Reading a nanobody interface on a transposase zinc-finger protein

The surface this nanobody covers is largely hydrophobic: a short helix near the target's N-terminus, the glycine-rich stretch leading into it, and a neighbouring loop bearing leucine and isoleucine. The target is an IS204/IS1001/IS1096/IS1165 transposase zinc-finger domain-containing protein from Geobacteraceae, possibly just one domain of it. All structures here, and all verdicts on whether binding rises, falls or holds, come from computation rather than measurement.

Target sequence: MGGYTFYSAILGLSSEWRISDVTVDEQTGITELHIKSQGAKIRCCPTCGADVASAGARRARWLHDNHLNIRFLISAVIPVMTCEHCGKVKFPVPWEQSGTELQELEKA

Starting nanobody: QVQLQESGGGLVQAGGSLRLSCVASGRTSSNYVTVWFRQAPGKERKFVAAIYRGGTLYAESVKGRFTISRDNAKNTVHLQMNSLKPEDTAVYYCHSDEIGGPEEYWGKGTQVTVSS

Predicted structure:
């Protein structure tokens, strides 16, 4: 299956993650990589080891820090998991070390 | 439309050097990343190095030994491979990707064989 090989390599994507689309904002020139989870999951809370339960999904975005100075964002729908002891559990993503998660803040 | 042609592969003894070249034709845009991948027999294709507008990125296994560079006047990207080891034996592929789009292009590959 061809397509997006460079992006997949620099993000460290495995078979559990797939780039579904690449779009460009014409005003800013920023490339956005749209990624879907394809079976990625965790079974145990990384903090306490208890079982985790699915609590739906959320959309999130990251600014990718790459040594090639390519301006791009990552957009993905991430499972939301909960632990009875710790509350919401952060779901790991392959780009965790190179991406800074953005909060959607709108100036009022 | 874009065509990539690798050259410079061959047989070399461990500790030696080779310089690969990738010549691109068929496009006028400069918004491409150029990437070297390699594939050893029976293994999956692995990232080696990339260059985009002067920024470079290397796989950890080749840092300090390989250098990627670009000669824009000739539409050529080079991979200087020094201190070669038998584990560097692979077919080396030039790859080009237009940033912001799904288009990607591959060369046919050049064989690098490092004997001990």

Numbering runs sequentially along each chain, without an antibody numbering scheme. Substitutions are always in the binder, and the residues they touch are the target's. Each variant is built from and compared with the reference, the best design so far, which is initially the starting nanobody.

Variant 1. Tyr52 to Phe in CDR2 comes with Ile99 to Leu in CDR3. The tyrosine rests against target Leu68 and Ile70, and the isoleucine against Phe6 and Ile70. Predicted affinity decreases. No reliable binding pose emerges, so the contacts cannot tell us whether the missing hydroxyl or the shifted branch point is responsible.

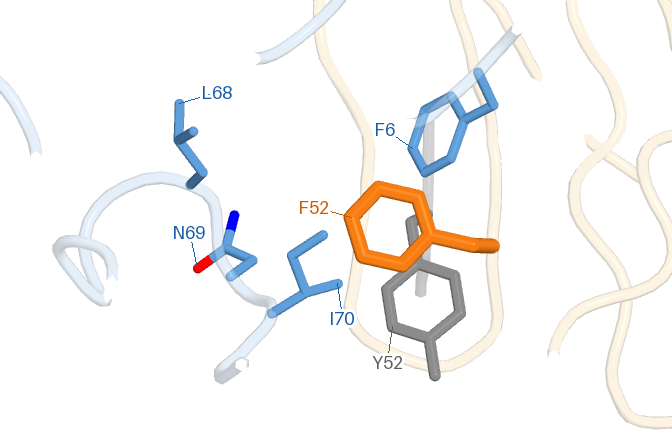
Tyr52 to Phe near target Phe6, Leu68 and Ile70, with the old side chain gray, the new one orange and target residues blue. Only one of the repeated predictions is pictured each time, with dashes for its possible hydrogen bonds; the text counts only contacts that most of the models share.

Variant 2. Tyr52 to Trp enlarges the ring facing target Leu68 and Ile70, again alongside Ile99 to Leu. This design is far inferior by the score, and its placement is uncertain. Since it differs from variant 1 only at position 52, tryptophan seems less well tolerated than phenylalanine, perhaps because of its bulk.

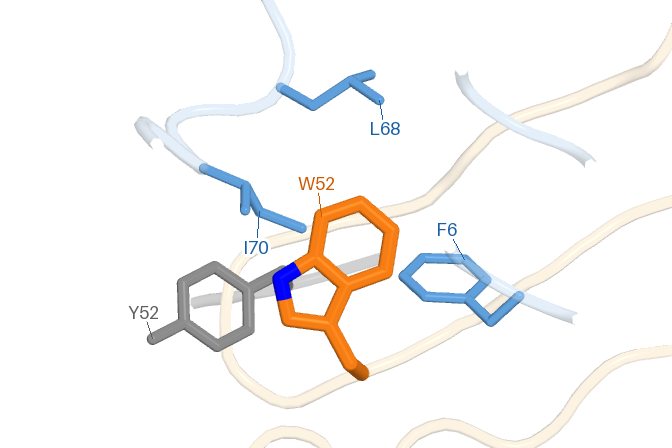
Tyr52 to Trp beside target Phe6, Leu68 and Ile70.

Variant 3. Ala50 to Tyr and Gly55 to Thr enlarge two small CDR2 residues. The alanine only grazes target Phe6 and Leu68, and the glycine His67 and Leu68. Predicted affinity decreases sharply, with no dependable model of the complex. Light contact need not mean spare room, and a tyrosine at 50 may crowd the interface.

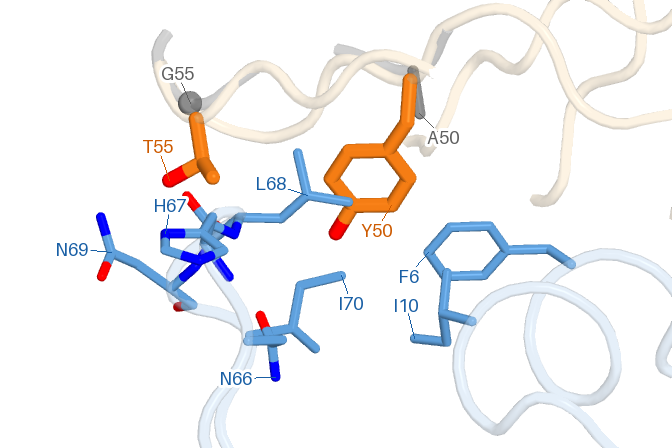
Ala50 to Tyr and Gly55 to Thr, overlaid on the reference pose near target Phe6, His67 and Leu68.

Variant 4. Thr56 to His alters a CDR2 residue that skims target His67 and Leu68, while Pro102 to Val replaces the CDR3 ring lying against Tyr4. By the score, the pair is much inferior. The binding mode is unresolved. Proline restrains the backbone, so losing it could loosen CDR3, though the histidine may also contribute.

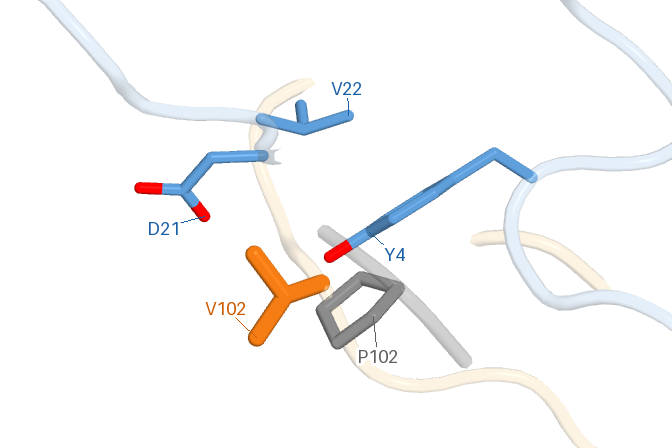
Pro102 to Val with target Tyr4, Asp21 and Val22.

Variant 5. Ala50 to Val adds two methyl groups near target Phe6 and Leu68, and Ile99 to Val removes one from the side chain touching Phe6 and Ile70. A large decrease in predicted affinity follows, without a trustworthy pose. Crowding at 50 and shortened reach at 99 are both plausible causes.

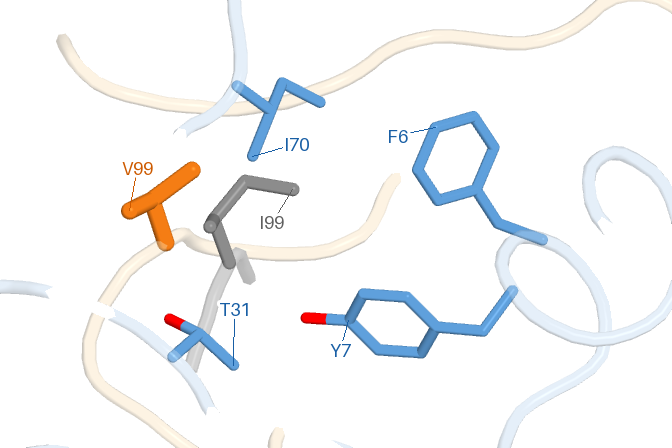
Ile99 to Val, overlaid on the reference pose among target Phe6, Tyr7 and Ile70.

Variant 6. Val33 to Leu lengthens a CDR1 side chain that meets target Phe6. Gly55 to Lys puts a positive charge where the glycine brushes His67 and Leu68. The result is inferior by the score. The model cannot place it reliably, leaving the cause open.

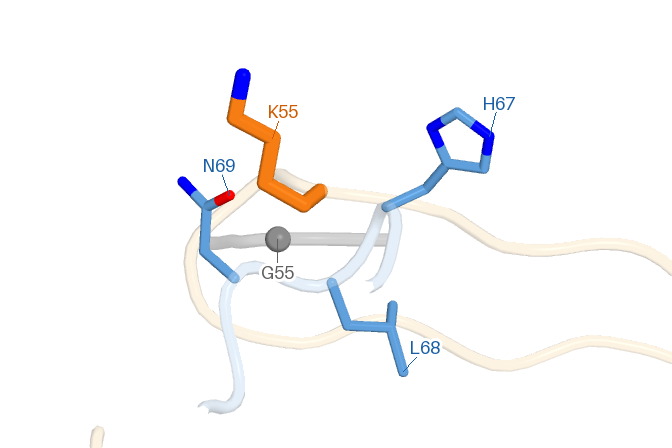
Gly55 to Lys next to target His67, Leu68 and Asn69.

Variant 7. Val33 to Ile extends the residue against target Phe6, and Pro102 to Met makes the one against Tyr4 flexible. Predicted affinity decreases steeply, and no convincing complex forms in the model. Both substitutions stay hydrophobic, which suggests that shape or loop rigidity matters as well.

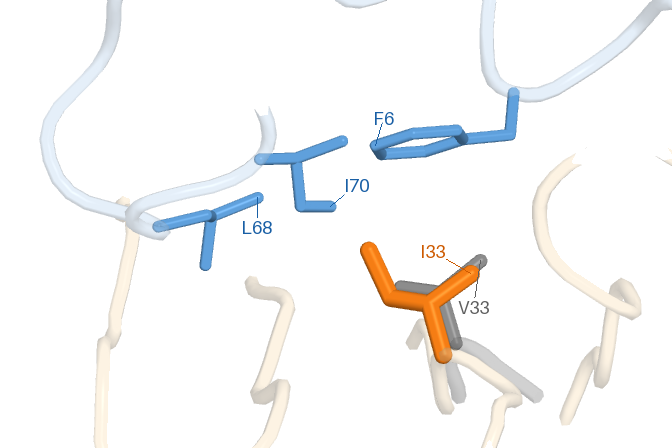
Val33 to Ile near target Phe6, Leu68 and Ile70.

Variant 8. Ile51 to Val trims a CDR2 residue with marginal contact to target Leu68. Asp97 to Arg reverses the charge of a CDR3 residue sitting against Phe6. The design is markedly inferior by the score, with its pose in doubt. A long, charged side chain may be hard to accommodate beside that aromatic ring.

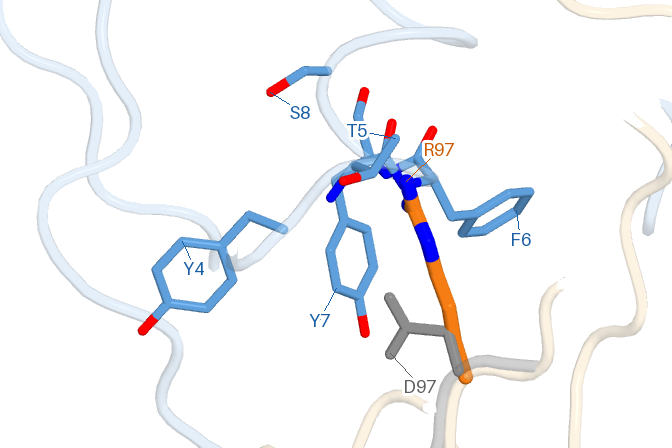
Asp97 to Arg, overlaid on the reference pose by target Thr5, Phe6 and Tyr7.

Variant 9. Ile51 to Leu is paired with His95 to Val at the base of CDR3. The old residues hardly reach the target, the first near Leu68 and the second near Thr5 and Phe6. Predicted affinity is essentially unchanged, and the reference stays. Neither new residue makes a consistent contact, which probably explains the tolerance. Elsewhere, binder Glu104 gains packing against target Thr5, while binder Ile99 leaves Phe6.

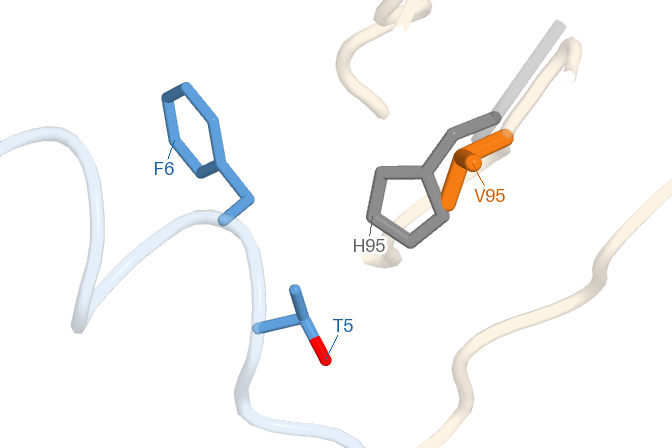
His95 to Val near target Thr5 and Phe6.

Variant 10. Ile99 to Trp and Glu104 to Phe make two CDR3 residues aromatic. The isoleucine touches target Phe6 and Ile70; the glutamate hydrogen-bonds to the backbone of Gly3 and Thr5 and to the Thr5 side chain. Predicted affinity decreases greatly, and the pose is unreliable. A carboxylate suits the exposed backbone NH groups at the start of a helix, a role phenylalanine cannot fill, although the bulky tryptophan could hurt too.

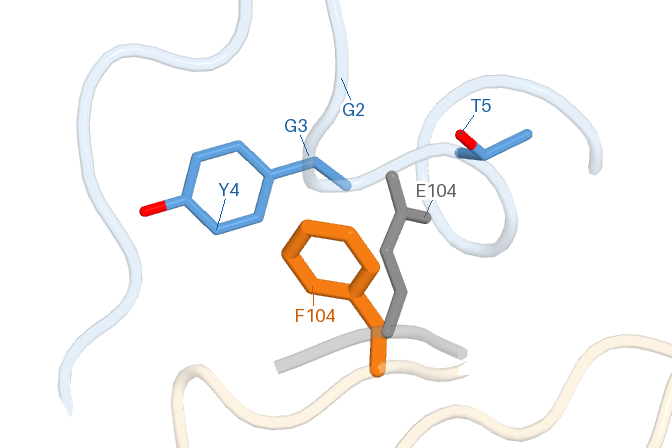
Glu104 to Phe, overlaid on the reference pose at target Gly3, Tyr4 and Thr5.

Variant 11. Ile99 to Thr and Glu104 to Asn put smaller, neutral polar residues at the same sites, facing target Phe6 and Ile70, and Gly3 and Thr5, respectively. The score rates this far inferior. There is no firm pose to inspect, but asparagine lacks glutamate's reach and charge, and threonine offers less hydrophobic surface.

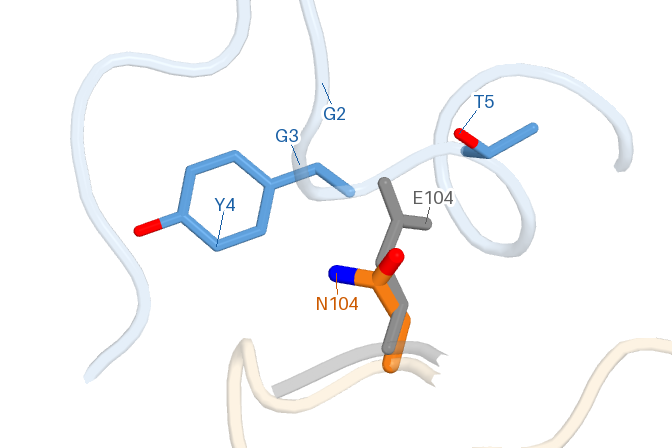
Glu104 to Asn, overlaid on the reference pose at target Gly3, Tyr4 and Thr5.

Variant 12. Asp97 to Phe replaces the charge against target Phe6, and Ile99 to Leu reshapes the contact with Phe6 and Ile70. Predicted affinity increases, and both substitutions enter the new reference. Phe97 spreads across target Gly2, Gly3, Phe6 and Tyr7, while Leu99 keeps only Ile70. Binder Phe47 and Ala50 now press on Phe6, and binder Gly101 forms a backbone hydrogen bond with Gly2. In exchange, binder Val33 loses Phe6 and binder Gly100 its bond to Tyr7. Removing a charge from an aromatic surface may help, but neither substitution is tested alone.

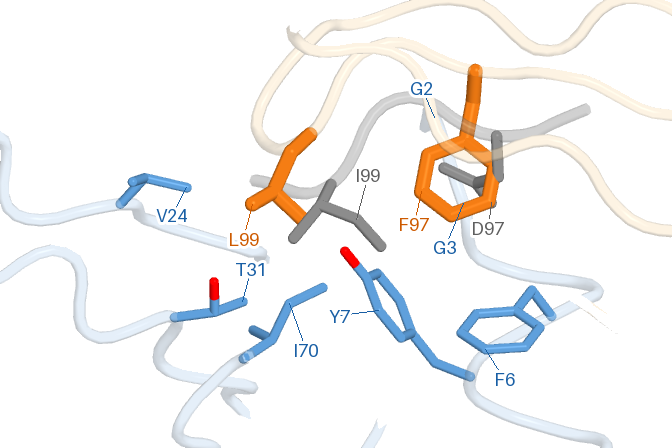
Asp97 to Phe and Ile99 to Leu with target Gly2, Gly3, Phe6, Tyr7 and Ile70.

Variant 13. Phe97 to Gly removes the side chain covering target Gly2, Gly3, Phe6 and Tyr7, and Leu99 to Asn makes the contact with Ile70 polar. This is far inferior by the score and yields no credible pose. Stripping away both nonpolar side chains probably leaves the hydrophobic patch poorly covered.

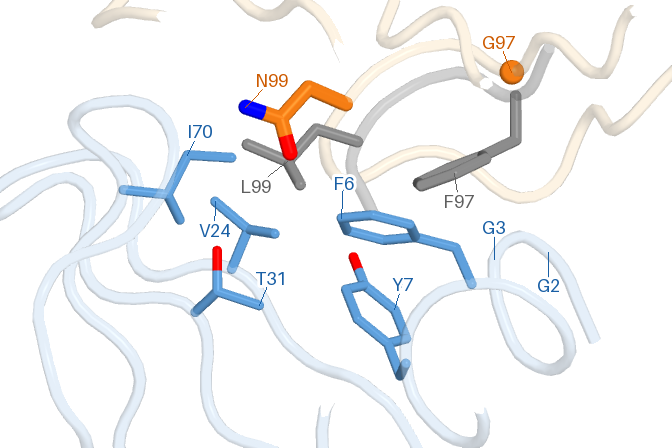
Phe97 to Gly and Leu99 to Asn, overlaid on the reference pose near target Phe6, Tyr7 and Ile70.

Variant 14. Tyr52 to Ser takes the ring off target Leu68 and Ile70, and Phe97 to Met replaces the one spanning Gly2, Gly3, Phe6 and Tyr7. Predicted affinity decreases. Ser52 keeps both neighbours and hydrogen-bonds to the Leu68 backbone, while Met97 retains Phe6 and Tyr7. The contacts that binder Phe47, Ala50 and Gly101 gained in variant 12 disappear, though binder Val33, Leu57 and Glu104 pick up Phe6, Ile10 and Tyr4, respectively. Serine's new bond may not repay the smaller buried surface.

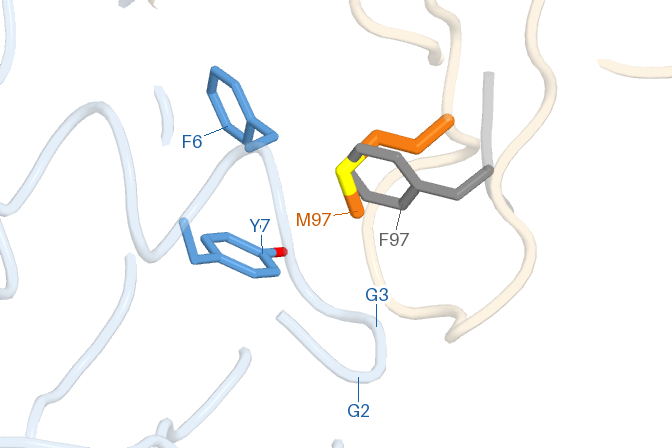
Phe97 to Met with target Gly2, Gly3, Phe6 and Tyr7.

Variant 15. Phe97 to Asn puts an amide in place of the ring against target Phe6 and its neighbours. Glu104 to Arg reverses the charge that now bonds to the backbone of Gly3, Tyr4 and Thr5 and to the Thr5 hydroxyl. Predicted affinity decreases drastically, with no settled pose. Arginine is a hydrogen-bond donor, a likely mismatch for a helix end that needs acceptors, and asparagine may add to the cost.

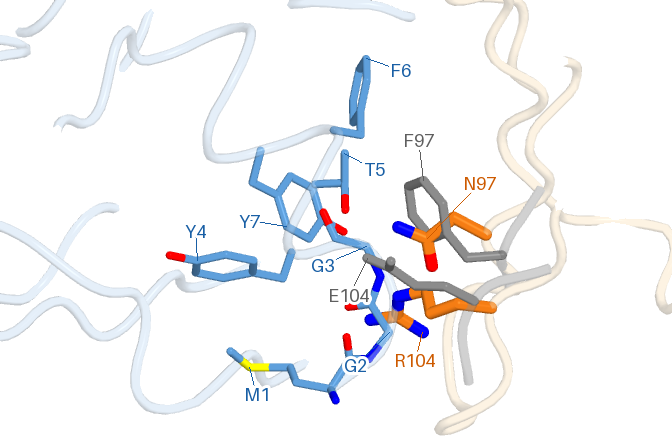
Phe97 to Asn and Glu104 to Arg, overlaid on the reference pose along target Gly2 through Tyr7.

Variant 16. Ala50 to Phe enlarges a residue now in contact with target Phe6 and Leu68, while Tyr52 to Leu replaces the ring on Leu68 and Ile70. The design is greatly inferior by the score and cannot be placed with confidence. Together with variants 3 and 5, this suggests little room at 50, although each includes a second substitution.

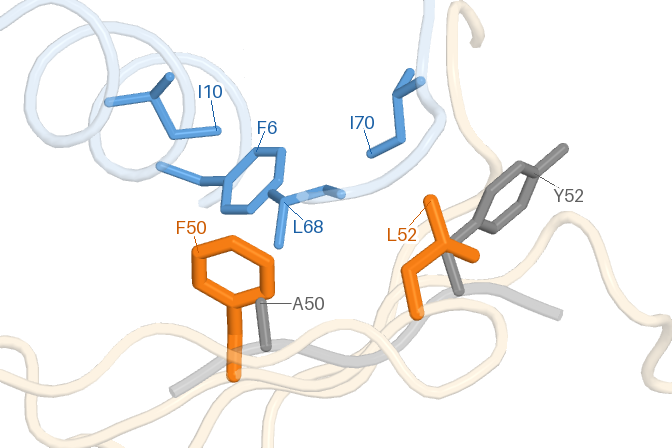
Ala50 to Phe and Tyr52 to Leu near target Phe6, Leu68 and Ile70.

Variant 17. Gly55 to Asn adds a side chain where the glycine just brushes target Leu68 and Asn69. Phe97 to Thr shrinks the residue over Gly2, Gly3, Phe6 and Tyr7. The pair is superior by the score and becomes the reference. Asn55 nestles against Leu68 and Asn69, hydrogen-bonding to the backbone of the first and to the second. Thr97 keeps Phe6 and Tyr7, so an aromatic ring appears unnecessary here. Binder Val33 regains Phe6, binder Leu99 reaches Tyr7, and the backbone of binder Glu98 bonds to Tyr7. Binder Phe47, Ala50 and Gly101 lose their variant 12 gains. The new polar contacts and a resettled CDR3 could both contribute.

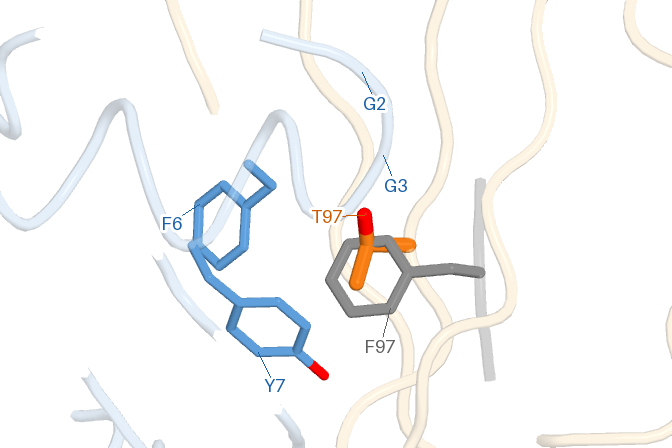
Phe97 to Thr with target Gly2, Gly3, Phe6 and Tyr7.

Variant 18. Tyr52 to Arg brings a charge to target Leu68 and Ile70, and Pro102 to Met replaces the ring on Tyr4. Predicted affinity decreases. Arg52 keeps Ile70 and bonds to the Asn69 backbone but gives up Leu68, while Met102 still touches Tyr4. Binder Asn55 loses its bond to the Leu68 backbone, and binder Glu98 and Gly101 lose their backbone bonds to Tyr7. These losses suggest that both loops are disturbed.

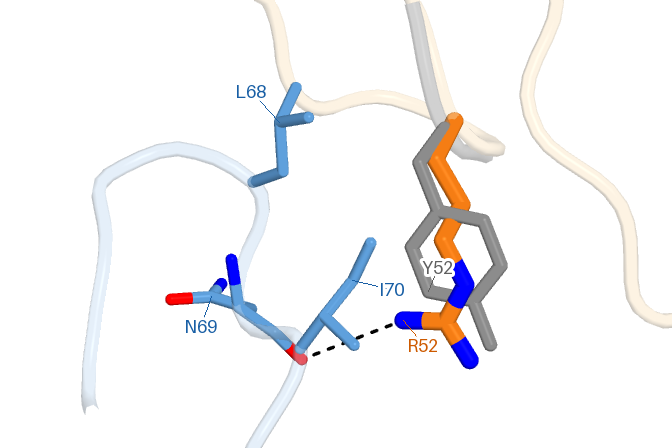
Tyr52 to Arg beside target Leu68, Asn69 and Ile70.

The best design overall is variant 17, which carries Gly55 to Asn, Asp97 to Thr and Ile99 to Leu. It is far superior to the starting nanobody by the score, and its interface is predicted with confidence.

Final sequence: QVQLQESGGGLVQAGGSLRLSCVASGRTSSNYVTVWFRQAPGKERKFVAAIYRGNTLYAESVKGRFTISRDNAKNTVHLQMNSLKPEDTAVYYCHSTELGGPEEYWGKGTQVTVSS

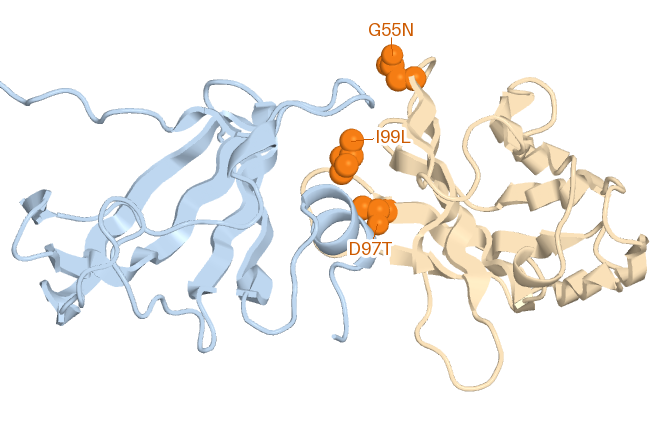
The final complex, with the target pale blue, the binder pale orange and side chains that differ from the start as orange spheres.

The predictions favor a binder that surrounds target Phe6 with compact side chains: Val33, Val35 and Thr97. Binder Leu99 supplies a medium-sized hydrophobe against target Tyr7, Ile70 and Phe72, while the CDR3 backbone hydrogen-bonds to Tyr7. At the start of the target helix, they favor the carboxylate of binder Glu104, with Pro102 against target Tyr4 and framework Phe37 and Trp106 against Thr5. Along the target loop from His67 to Ile70, they favor binder Tyr52 and Leu57 for packing, a small Ala50, and the amide of Asn55 for hydrogen bonds.

Because the substitutions come in pairs, the cautions are inferences. The predictions argue against enlarging binder positions 33 or 50, replacing Tyr52, Pro102 or Glu104, putting arginine, glycine or asparagine at 97, or making 99 smaller, polar or very bulky.